Side-chain changes in a minibinder against a Carboxydocella DUF6922 protein

Target, a DUF6922 domain-containing protein from Carboxydocella: MLPVELHQFFWEYDVQTLDQTAHWFQIIERILEYGDLEANRWLYRTYTREQIAEVVRNSRNISRRTAILWQNLLGIPKEEVVCLNTSCQRNDISFLSN

Starting binder, 93 residues: DKSSSKGWDKSQIIKNALRLFAKVFGKNSGMAREAAELFRKMIEAAKKGDFKEFKEELQEAKKEIESEEDVDRDEAEQLIMAFEFLFIIIFDQ

The two are predicted to dock like this:
């Protein structure tokens, strides 16, 4: 189970069912989008650069703002980042009824 | 425990942070030169491995940006977050 201090970022989830190994992709996307300094420290200690980079490239659930930040920090080519090349959903999927 | 064993390259992450800084502080950013100088000092501290100086400059940069009215808040926050993460990686904190 995730450290208690991280639970505030996963309020839409049943945090008791989150496993940091099995659900690494989902956990990384939430921390990249909503995390504070302490969450980012845990992220760095828990996952490799390659795991974080895969989430930055392939997530459809981070904002463009977050994708740009981490693409720059990780040195990932913009064309490899889904949210910078297609419509990124950023949890704005609620959508259709604008 | 080691940043390199997790795939991080300290010199590359410094370069990436510098590029992000240059992007934010480009001619069209409007950020005050005092704030920009603090970020330059942070880069120098990172290169020297000076933990105390980096931490002090980061705190001062946060204060300077908080009081600055001509800065794009989203870009400034991104830059602060980037340098906070640089701090974590460089100093293994």
């Amino acid at each position: 189970m995730l450290p208690v201090e991280l639970h505030q970022f996963f309020w839409e989830y049943d945090v008791q069912t989150l496993d940091q190994t099995a659900h690494w992709f989902q956990i990384i996307e939430r921390i990249l989008e909503y995390g504070d300094l302490e969450a980012n420290r845990w992220l760095y200690r828990t996952y490799t650069r390659e795991q974080i980079a895969e989430v930055v490239r392939n997530s459809r659930n981070i904002s463009r703002r977050t994708a740009i930040l981490w693409q720059n920090l990780l040195g990932i080519p913009k064309e490899e980042v889904v949210c910078l090349n297609t419509s990124c959903q950023r949890n704005d999927i609620s959508f259709l009824s604008n | 425990d080691k940043s390199s064993s997790k795939g991080w390259d300290k010199s590359q992450i410094i370069k990436n942070a510098l590029r992000l800084f240059a992007k934010v502080f480009g001619k069209n950013s409007g950020m005050a030169r005092e704030a920009a100088e603090l970020f330059r000092k942070m880069i120098e501290a990172a290169k020297k491995g000076d933990f105390k100086e980096f931490k002090e400059e980061l705190q001062e940069a946060k204060k300077e940006i908080e009081s600055e009215e001509d800065v794009d808040r989203d870009e400034a926050e991104q830059l602060i977050m980037a340098f906070e993460f640089l701090f974590i990686i460089i100093f293994d904190q």

The target site is mostly helical. It combines nonpolar and aromatic residues (L37, Y44, L69, W70, L73, L74) with arginines (R41, R45, R49, R65). The binder meets it through helices 1, 2 and 5 and adjoining loops. All structures and binding effects here are computed, and none is measured at the bench. Each mutant is compared with the parent, the best design up to that point, and every change is in the binder.

I89F alters a helix 5 isoleucine that rests against target Y44. Predicted affinity falls sharply. The phenylalanine still meets Y44, but binder K6 trades its hydrogen bonds to the target backbone at Y44 and R45 for one at T46. The larger ring may disturb the fit nearby.

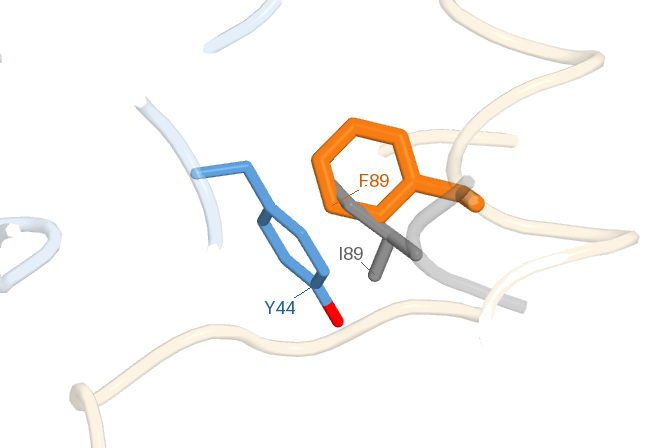
I89F beside target Y44, with the old side chain in gray, the new one in orange and target residues in blue. Here and below, any dashes link polar atoms that lie close in one sampled model; some don't hold up in repeat predictions, and the text doesn't count them.

G7R replaces a loop glycine that only grazes target R49 and E50. The mutant underperforms badly in silico. The arginine just brushes R49, the binder shifts, and its K6 loses the same hydrogen bonds. The loop may need glycine's flexibility, or a positive charge may be unwelcome beside R49.

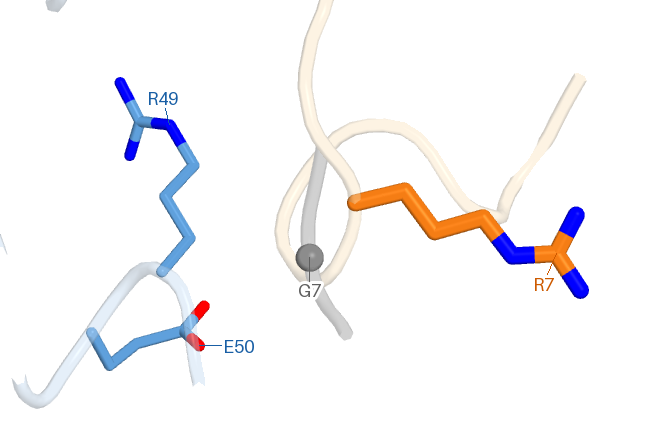
G7R with target R49 and E50.

A82V and F85K come together in helix 5, where the alanine lies at the edge of target L69 and L73 and the phenylalanine contacts N40, Y44, W70 and L73. The modelled interface deteriorates. V82 reaches L69, while K85 keeps only W70 and L73. Burying a charge there is probably costly, although the two effects cannot be separated.

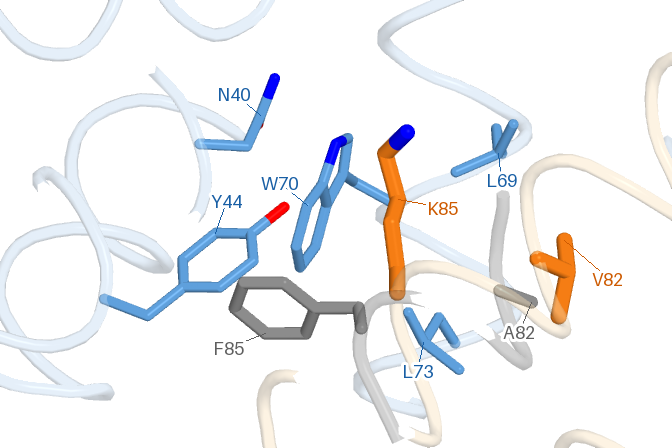
A82V and F85K with target N40, Y44, L69, W70 and L73.

I89T puts a smaller, polar residue in place of the isoleucine on target Y44. Predicted affinity is essentially unchanged, and the parent stays. The threonine has no lasting target contact, but the binder resettles and its F51 meets target L37 and E38, perhaps offsetting the loss.

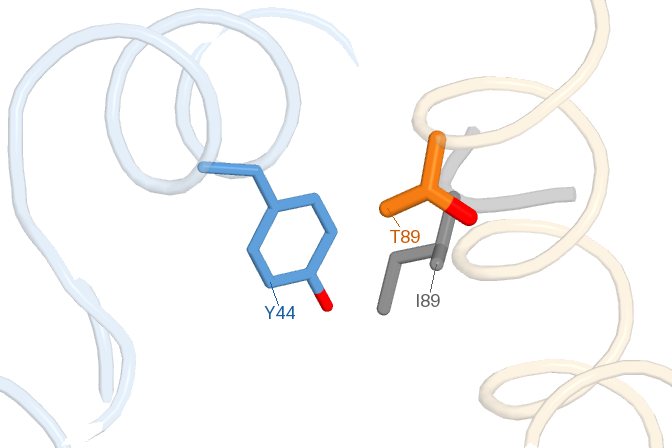
I89T beside target Y44.

L20K and Q78H replace a helix 2 leucine lying against target N72 and a helix 5 glutamine hydrogen-bonded to the backbone of target R65. The pair underperforms in silico. K20 hardly reaches N72, and H78 exchanges the hydrogen bond for contact with L69. Weaker packing from helix 2 could be responsible, but neither change is tested alone.

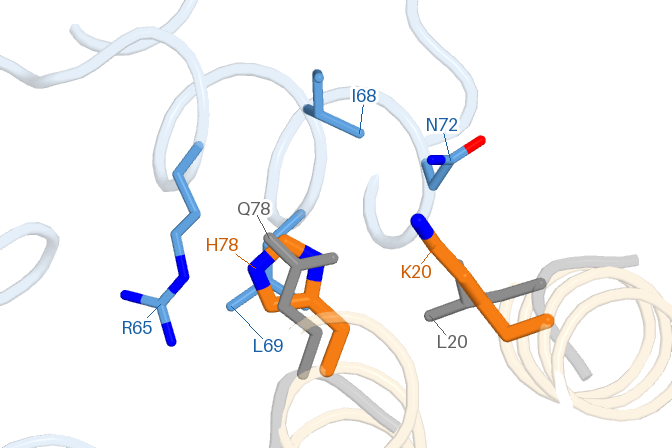
L20K and Q78H with target R65, I68, L69 and N72.

I13H and E84D change a helix 2 isoleucine that skims target L73 and a helix 5 glutamate that leans on target L37. Predicted affinity falls steeply. H13 meets target L74 and D84 retains L37, while binder K6 loses its bonds to the Y44 and R45 backbone. The new side-chain contacts do not explain so large a drop.

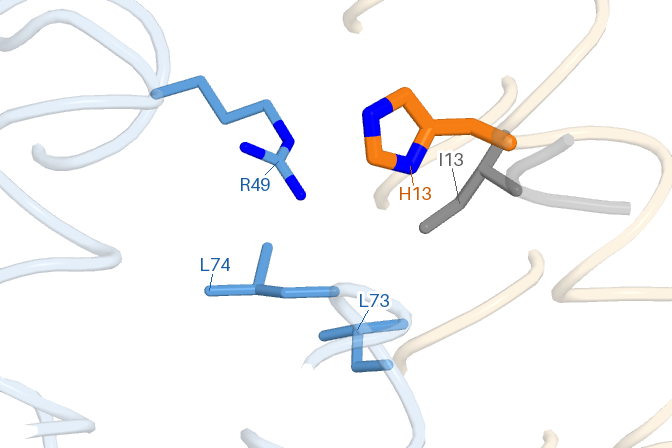
I13H with target R49, L73 and L74.

I89L swaps the isoleucine against target Y44 for its isomer. The modelled interface deteriorates markedly. The binder moves, the leucine makes no stable target contact, and binder S3 and K6 lose their hold on Y44. In this parent, a difference in branching seems enough to alter how the binder sits.

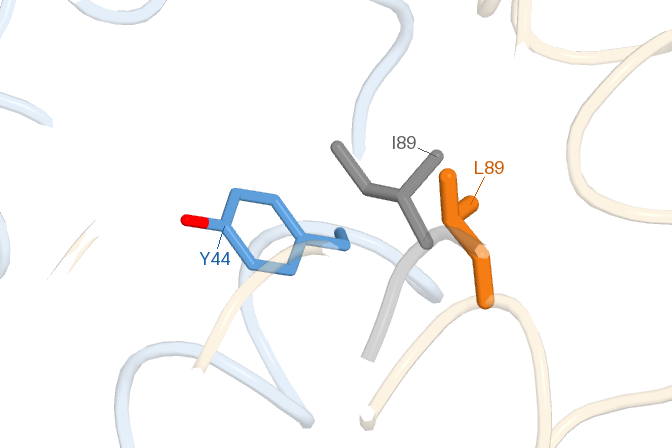
I89L beside target Y44.

K6R and F85V alter the helix 1 lysine that hydrogen-bonds to the target backbone at Y44, R45 and R49, and the phenylalanine among target N40, Y44, W70 and L73. This mutant underperforms by a wide margin in silico. R6 disengages, V85 keeps all but N40, and binder S3, W8 and I89 leave Y44. Either change could have loosened the packing around that tyrosine.

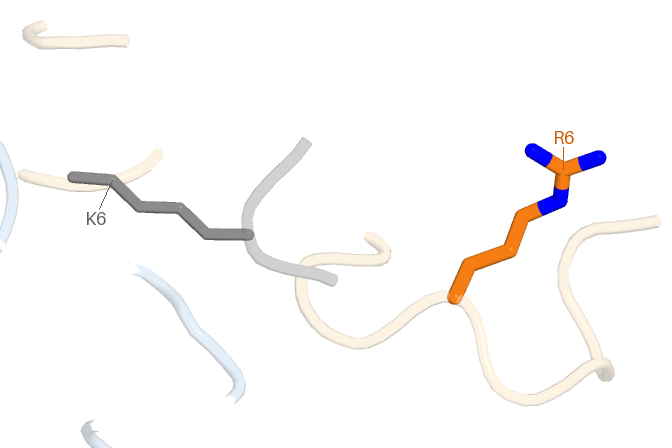
K6R with the old binder overlaid on the new pose and no target residue near enough to draw.

E77M removes a helix 5 glutamate that forms a salt bridge with target R65. Predicted affinity holds level, and the parent is retained. The methionine makes only glancing contact with R65, which suggests that this salt bridge contributes little.

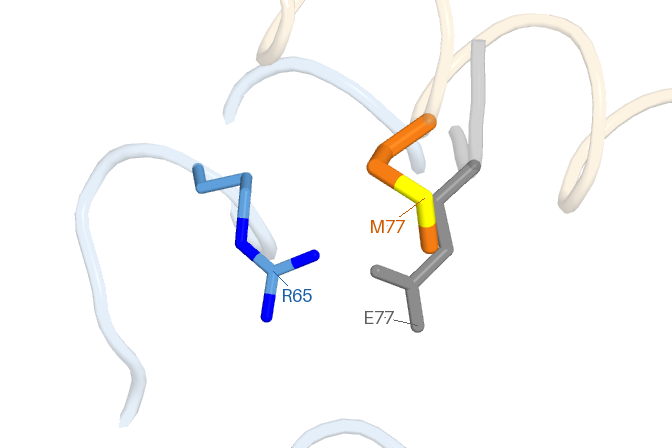
E77M beside target R65.

K6E and G7H reverse the charge of the lysine bonded to the target backbone and replace the glycine near target R49 and E50. The modelled interface deteriorates. E6 has no persistent contact, H7 only skirts R49, and the binder is displaced. Lost anchoring and a stiffer loop are both plausible causes.

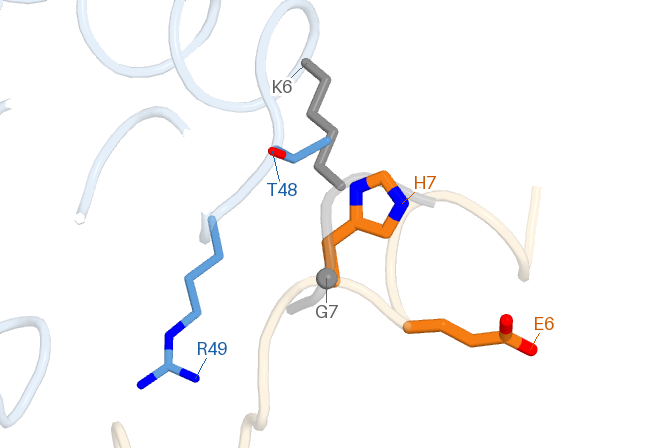
K6E and G7H near target T48 and R49, with the old binder overlaid on the new pose.

Q78L replaces the glutamine hydrogen-bonded to the backbone of target R65. Predicted affinity rises, and this mutant becomes the parent. The leucine lies against target I68 and L69, a nonpolar surface that probably rewards burial more than it did the hydrogen bond. Binder K6 also gives up its bonds to Y44 and R45 for contacts with target T46, Y47 and T48, so those bonds are evidently not indispensable.

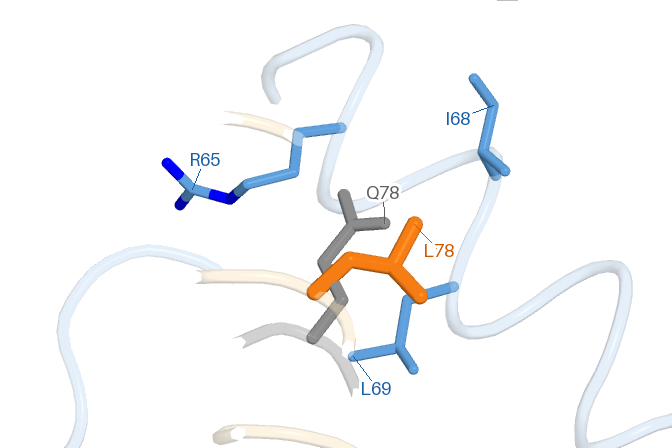
Q78L with target R65, I68 and L69.

I88V shortens a helix 5 isoleucine that touches target L37, N40, R41 and Y44. It outperforms the parent in silico and is carried forward with Q78L. The valine releases only L37. Elsewhere, binder I13 and L20 settle against target L73 and L69, and binder D74 forms a salt bridge with target R65, although L78 leaves I68. One methyl group fewer may let the helices seat more closely.

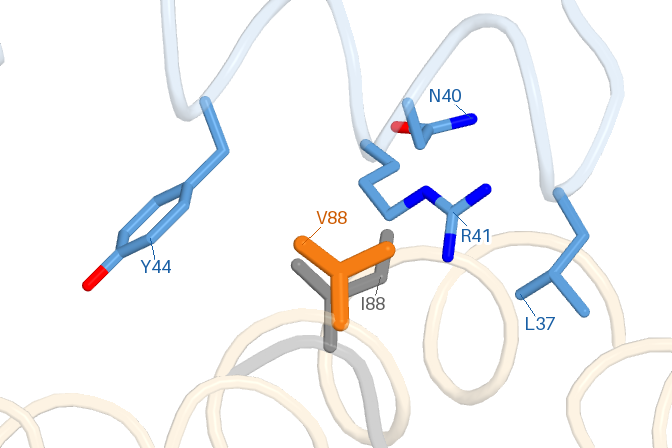
I88V with target L37, N40, R41 and Y44.

F54L and E84R change a helix 4 phenylalanine touching target L37 and the glutamate beside target D36 and L37. Predicted affinity falls. L54 loses the target, whereas R84 keeps both neighbors, adds N40 and hydrogen-bonds to the G35 backbone. The lost aromatic cover on L37 may outweigh these gains, though the arginine could also be at fault.

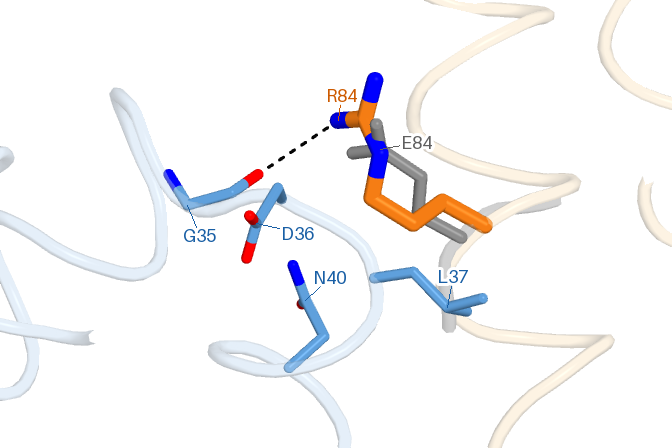
E84R with target G35, D36, L37 and N40.

F51G removes a helix 4 ring that spans target L37, E38 and R41. The mutant underperforms in silico. Glycine makes none of these contacts, and binder L20 and M81 come away from target L69 and T66, although binder D92 gains a salt bridge with R41. The likely costs are lost packing and a less stable helix.

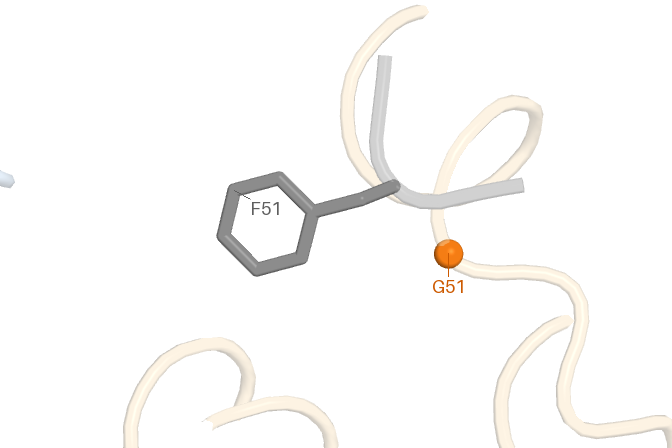
F51G with the old binder overlaid on the new pose and no target residue close enough to show.

I89L and Q93N pair the isomer swap at target Y44 with a shorter terminal residue, where the glutamine now has no regular target contact. The modelled interface improves, and both changes enter the parent. L89 stays on Y44 this time, N93 brushes it, and binder D92 comes against target R41. Since I89L alone did poorly in the starting design, its effect probably depends on N93 or the changes already adopted. Neither new change can be credited separately.

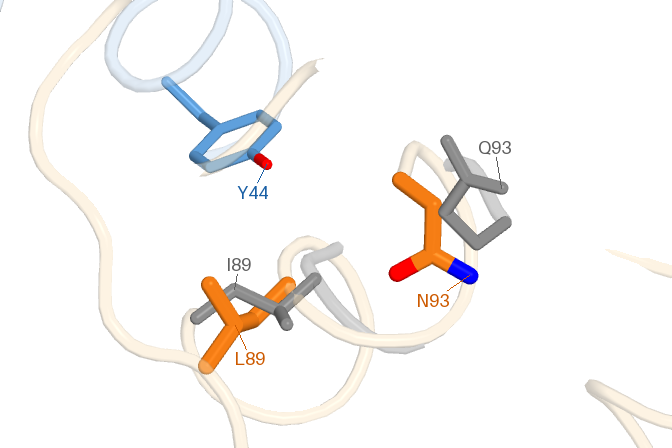
I89L and Q93N beside target Y44.

F85L replaces the phenylalanine that, in this parent, contacts target Y44 and W70. Predicted affinity falls heavily. The leucine touches N40, L69, W70 and L73 but loses Y44, and binder F51 slips off target L37 and E38. A flat aromatic ring appears to fit between the tyrosine and tryptophan better than an aliphatic chain does.

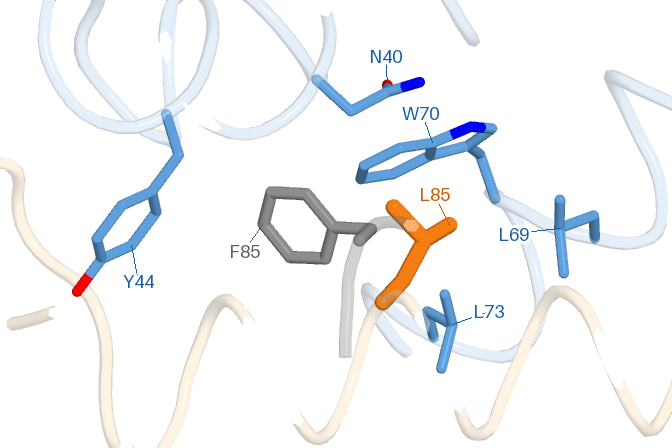
F85L with target N40, Y44, L69, W70 and L73.

The best design carries Q78L, I88V, I89L and Q93N. It far outperforms the starting binder in silico, and its interface is predicted with confidence.

Final binder: DKSSSKGWDKSQIIKNALRLFAKVFGKNSGMAREAAELFRKMIEAAKKGDFKEFKEELQEAKKEIESEEDVDRDEAELLIMAFEFLFVLIFDN

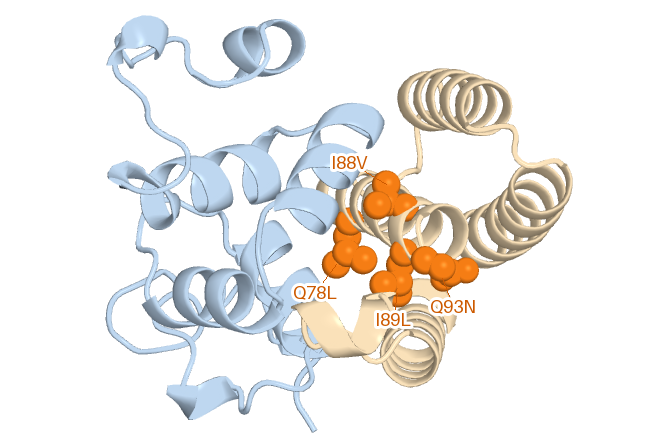
The final complex, with the target in pale blue, the binder in pale orange and the changed side chains as orange spheres.

The predictions favor a binder whose helix 5 fits closely against the target's nonpolar surface. That means phenylalanine at 85 against target Y44 and W70, leucine at 78 beside target L69, and a compact valine at 88 by target N40, R41 and Y44. Position 89 depends on context: leucine on Y44 is favored only in the later design, together with N93. Binder F51, which covers target L37, E38 and R41, is worth keeping, as is the K6 and G7 stretch near target R45 and R49.

Binder W8 and N16, though never varied, hold their contacts with target Y44 and L73, respectively, in both the starting and final models. Binder D74, E77 and D92 pair with the target's arginines, but the only one of these salt bridges tested, at 77, appears dispensable. The models argue against losing the aromatic ring at 51 or 85, adding one at 89, or putting a large residue at 7.